Side-chain swaps in a minibinder against an HD/PDEase domain-containing protein

The target was an HD/PDEase domain-containing protein from Bacillota.

Target sequence: MDDKVDLIIKNNIFKYNLRKIEDLEKNRKYCKHDMQHFLDVARIMYIISLENDFNIPKYIIYTTALLHDIGRGEQYENGTAHNIASVQIAKEILHQCEYGDKQIDEILEAIGNHRNDTESFEGLSNLLYKCDKLSRDCVHCEASEGCKWPLGKRNFKINY

Starting binder sequence: NRDRIIAEAKALFKEIEKTDDLEEIKVLAIELLQILYRRDRNGSAAKREKAEEKFKRFLVVIADTDDPEDAVFIAERLVEKMQ

All structures and binding changes described here were computed, and none was confirmed by measurement.

Per the model, the first swap, D70Y, probably lowered affinity sharply. Binder D70, on helix 4, had formed salt bridges with target R28 and R72, and with tyrosine there the binder could not be placed reliably. A bulky neutral ring is likely a poor substitute for a negative charge beside two arginines. The starting design remained the parent, the base for the next trial.

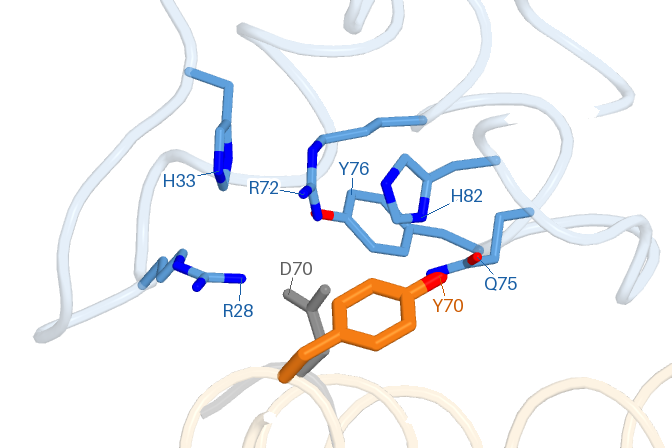
D70Y overlaid on the parent's pose, with the old side chain gray, the new one orange, and target R28, R72 and their neighbors blue. Only one of the repeated predictions is pictured each time, with dashes for its possible hydrogen bonds; the text counts only contacts that most of the models share.

According to the structural model, T65E increased binding. This binder loop position had no steady target contact before or after, so direct contacts do not explain the gain. Nearby, binder D67 gained a hydrogen bond to target W149, and binder E69 gained one to the backbone of target K148 while shifting its packing from W149 to C147. Binder E17 lost its salt bridge with target K29. T65E was carried forward.

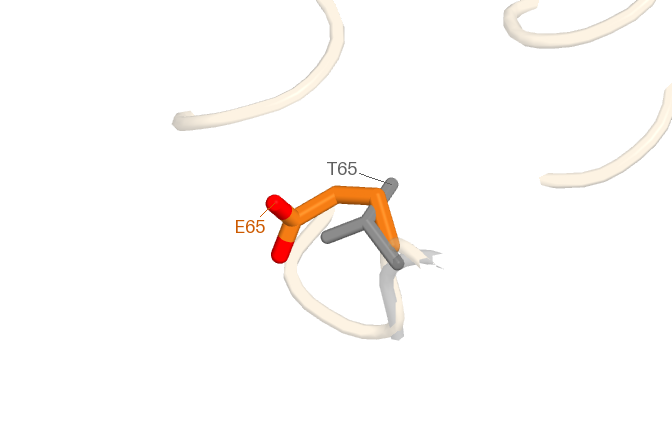
T65E, with no target residue near enough to be drawn.

In the F58I/E69A/D70G/V72A variant, the predicted interaction was greatly weakened, and no dependable bound structure emerged. In the parent, binder F58 on helix 3 had rested against target Y76 through G79. On binder helix 4, E69 had contacted target Y30, C147 and K148, D70 had paired with the two target arginines, and V72 had touched target K148. All four side chains shrank together, so the loss cannot be assigned to one. The parent was kept.

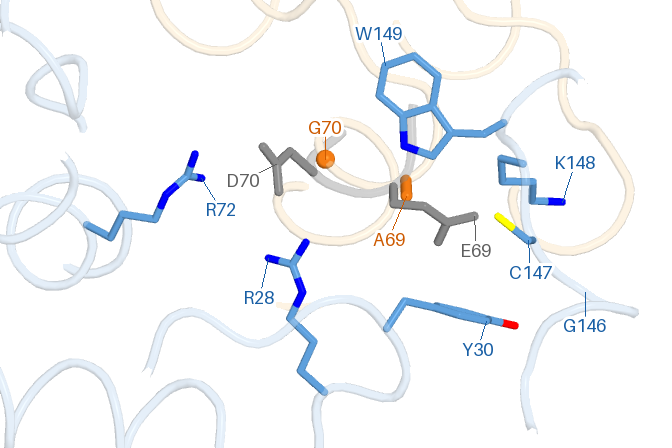
E69A and D70G overlaid on the parent's pose, near target R28, Y30, R72 and K148.

Variant I16F/R57G/V72K/I74A showed a large loss in computed affinity and was dropped. Binder R57 had hydrogen-bonded to the backbone of target N78 and leaned on G79, whereas binder I16 and I74 had only grazed the target. Glycine can destabilize a helix, and binder K72 might repel target K148, but without a trustworthy pose or separate swaps, these remain guesses.

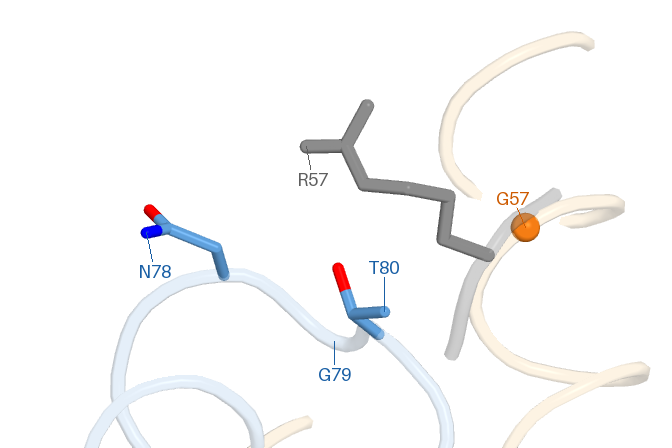
R57G beside target N78, G79 and T80.

Per the model, D67L probably cut affinity by a wide margin. The aspartate, in the binder loop before helix 4, had both packed against and hydrogen-bonded to target W149. Leucine only brushed target W149 and K133, and neighboring binder P68 lost its contact with W149 too. A hydrophobic side chain may look suitable beside tryptophan, but leucine's cannot accept a hydrogen bond, which may have mattered more here. D67 stayed.

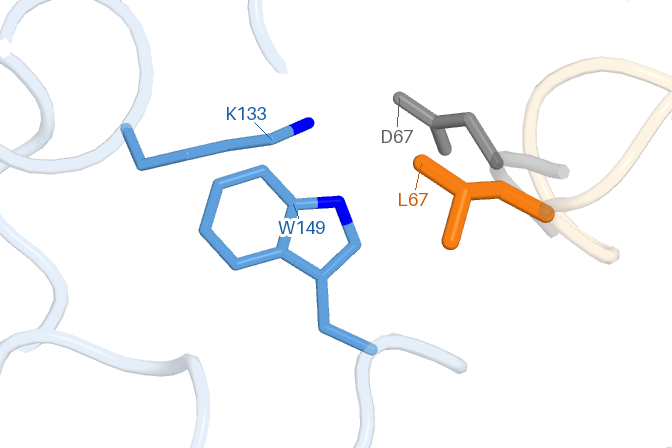
D67L with target K133 and W149.

According to the structural model, E69N increased binding. Binder N69 kept the packing against target Y30 and K148 and the hydrogen bond to the K148 backbone. It added no contact, so the cause is uncertain. Perhaps a shorter, neutral amide could serve the same backbone without the cost of stripping water from a charged group. This variant became the parent.

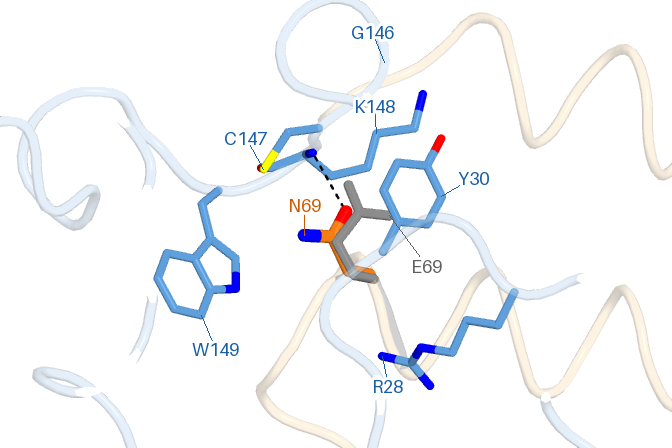
E69N among target R28, Y30 and G146 through W149.

In the V72A variant, the predicted interaction was roughly preserved. Alanine on binder helix 4 still reached target K148, suggesting that valine's extra methyl groups contributed little. Elsewhere, binder I16 gained a backbone hydrogen bond to target K148 and binder K81 met target E77, with no clear net benefit. The parent retained valine.

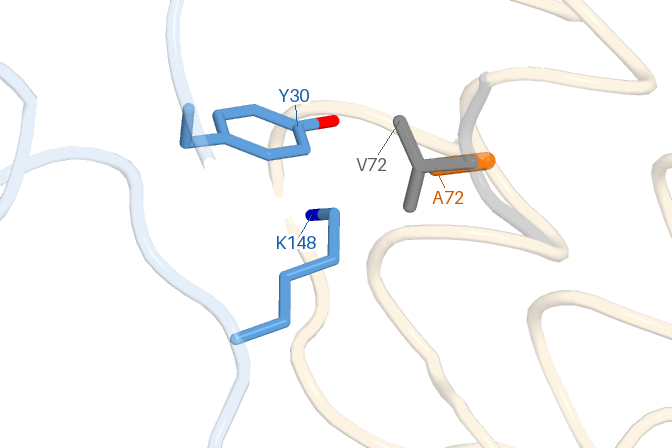
V72A beside target Y30 and K148.

Variant K54F showed a loss in computed affinity. Binder K54, on helix 3, had only skimmed target E77 and N78, and phenylalanine made just a glancing contact with E77. Binder K81 also lost its hydrogen bonds to the backbone of target Y76 and E77. The ring presumably found nowhere to bury itself along this polar edge, and the swap was discarded.

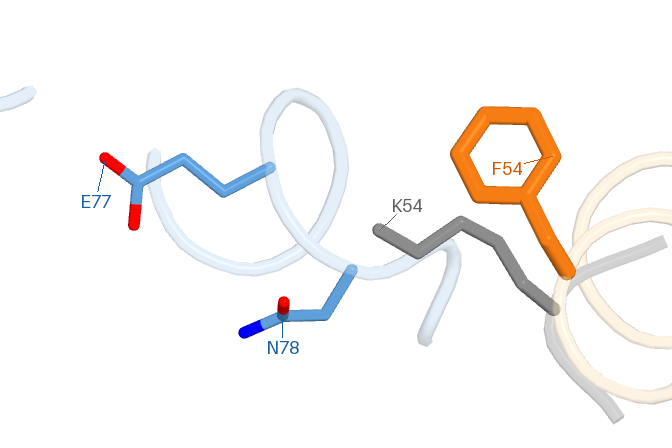
K54F near target E77 and N78.

Per the model, P68A probably left affinity about where it was. At the start of binder helix 4, alanine kept proline's contact with target K148 but lost that with W149, against which binder D67 also stopped packing. Meanwhile, binder E17 regained its salt bridge with target K29, and binder V72 met target Y30. These changes may have offset one another. The parent was unchanged.

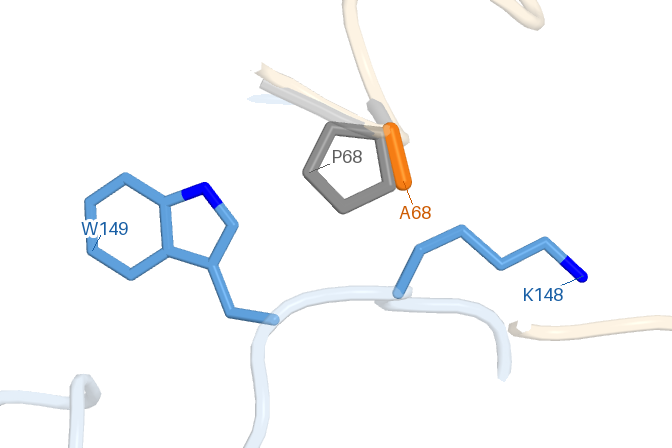
P68A beside target K148 and W149.

According to the structural model, E17K/N69S/D70E/F73V decreased binding greatly. Binder K17 kept its backbone hydrogen bond to target K148, and binder E70 kept both arginine salt bridges. Binder S69 bonded to the backbone of target K148 and W149 but lost asparagine's packing. Binder F73 had lain against target E25, R28 and Y76, whereas valine reached only Y30. Reduced packing along helix 4 is a plausible cause, though no swap was isolated. The set was rejected.

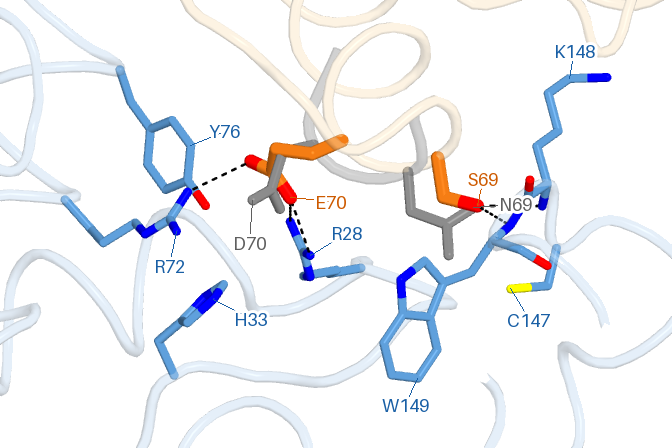
N69S and D70E with target R28, R72, K148, W149 and nearby residues.

In the K54R variant, the modelled interaction was essentially preserved. Binder R54 barely reached target E77, much as phenylalanine had. Taken together, the two swaps suggest that this peripheral position tolerates a flexible, positive side chain better than an aromatic one, perhaps because the nearby target glutamate is negative. The parent kept K54.

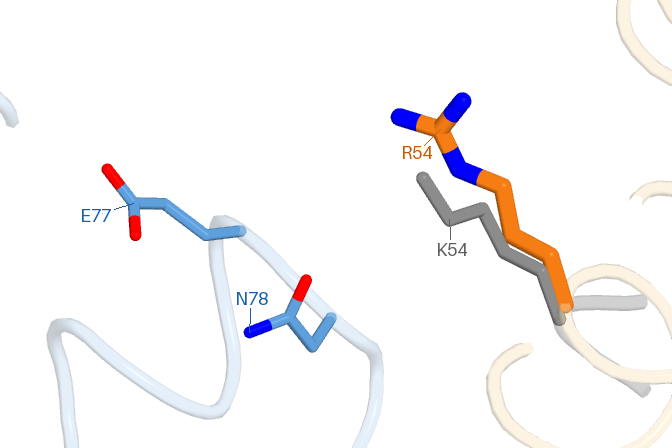
K54R near target E77 and N78.

Variant T19S/A29T/D70E/E76Q showed a gain in computed affinity. Binder S19 retained the loop's backbone hydrogen bond to target K148, and binder E70 retained the salt bridges with target R28 and R72. Position 29, on binder helix 2, made no steady target contact either way. On helix 4, binder Q76 added a hydrogen bond to the backbone of target N27, where glutamate had lacked a steady partner. Binder E17 also recovered its salt bridge, and binder K54 and F58 gained packing against target N78 and E77, respectively. No single swap can take the credit, and all four entered the parent.

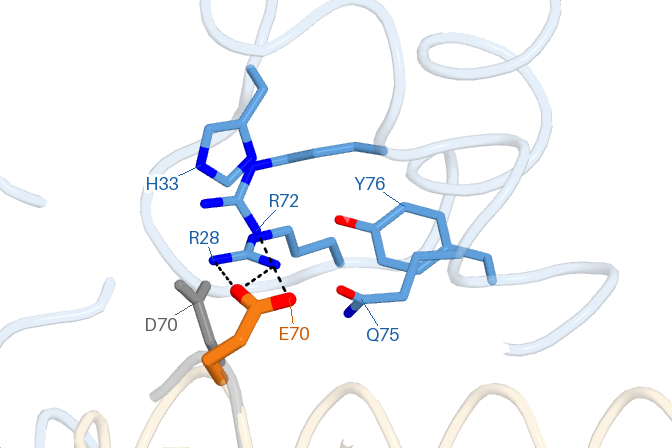
D70E among target R28, H33, R72, Q75 and Y76.

Per the model, F73I probably lowered affinity steeply. Isoleucine on binder helix 4 still touched target R28 and Y76 but traded E25 for Y30, and binder F58 lost its own contact with target Y76. Hydrophobicity alone was apparently insufficient. A broad, flat ring may fit against arginine and tyrosine in a way that a branched side chain cannot. F73 stayed.

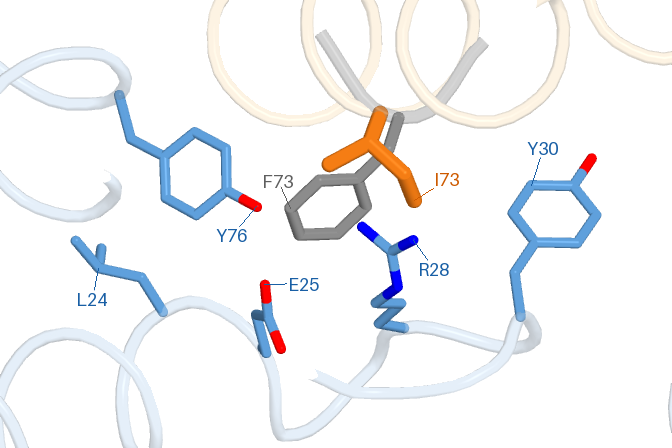
F73I with target L24, E25, R28, Y30 and Y76.

According to the structural model, K18M/F58W/P68G/F73L decreased binding greatly. Binder position 18 remained marginal to the interface, while binder W58 exchanged target E77 for Q75. Binder G68 scarcely reached target K148, and binder L73 lost target E25. The hydrogen bond from binder Q76 to target N27 also disappeared. The result fits a need for the ring at binder position 73, but the other swaps could have contributed. None was kept.

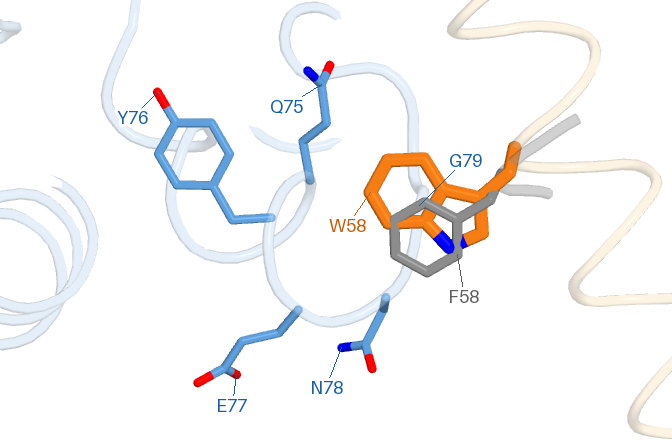
F58W against target Q75 through G79.

In the V72F variant, the predicted interaction was weakened. Binder F72 touched target Y30 and K148, just as valine did in this parent. However, binder E17 lost its salt bridge with target K29, binder N69 lost target C147, and binder K81 stopped packing against target E77, although binder E80 gained a hydrogen bond to target N27. Since alanine had been tolerated, the extra bulk may have nudged the surrounding interface. Valine was retained.

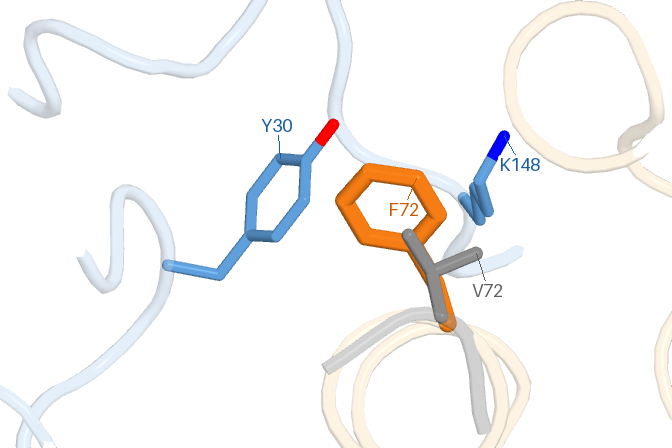
V72F beside target Y30 and K148.

Variant V61H showed a loss in computed affinity. Binder V61, on helix 3, had nestled against target Q75, G79 and A81. Histidine packed against Q75 and hydrogen-bonded to it but gave up the other two, and binder F58 and K81 lost contacts with target Y76. The new bond apparently did not repay the loss of a compact hydrophobic fit, so the parent stood.

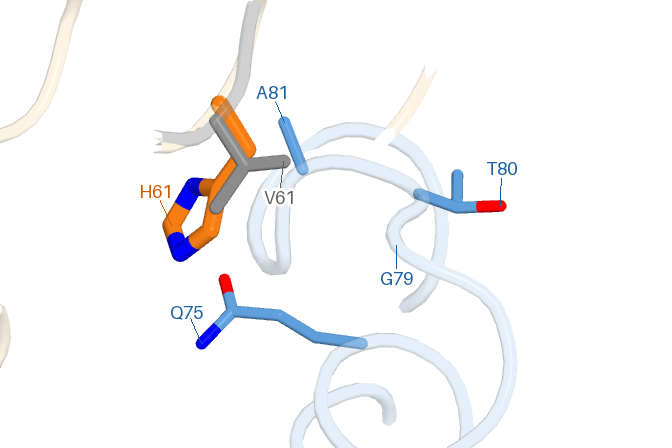
V61H with target Q75, G79, T80 and A81.

The best design overall came from the twelfth trial and carried T19S/A29T/T65E/E69N/D70E/E76Q. It was predicted to bind far better than the start, with a confidently modelled interface.

Final binder sequence: NRDRIIAEAKALFKEIEKSDDLEEIKVLTIELLQILYRRDRNGSAAKREKAEEKFKRFLVVIADEDDPNEAVFIAQRLVEKMQ

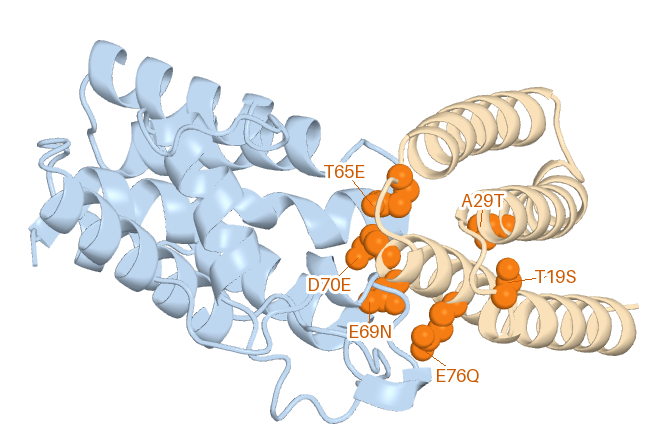
The whole final complex, with the target pale blue, the binder pale orange, and side chains that differ from the start as orange spheres.

For this target, the predictions favor an interface centered on binder helix 4: an acid at position 70 facing target R28 and R72, phenylalanine at 73 against target E25, R28 and Y76, and asparagine at 69 with a small side chain at 72 beside target Y30 and K148. In the preceding binder loop, they favor aspartate at 67 for target W149 and, for unclear reasons, glutamate at 65.

On binder helix 3, compact V61 was preferred to histidine, while R57 and F58 covered the target stretch around N78. Binder E17, S19 and D20 surrounded target K148, and binder Q76 reached target N27. Apart from V61, none of these was tested alone.

The predictions argue against aromatic residues at binder positions 54, 70 and 72, leucine at 67, and an aliphatic replacement for F73. Across the interface, they favor preserving charge pairing and close fit over adding bulk.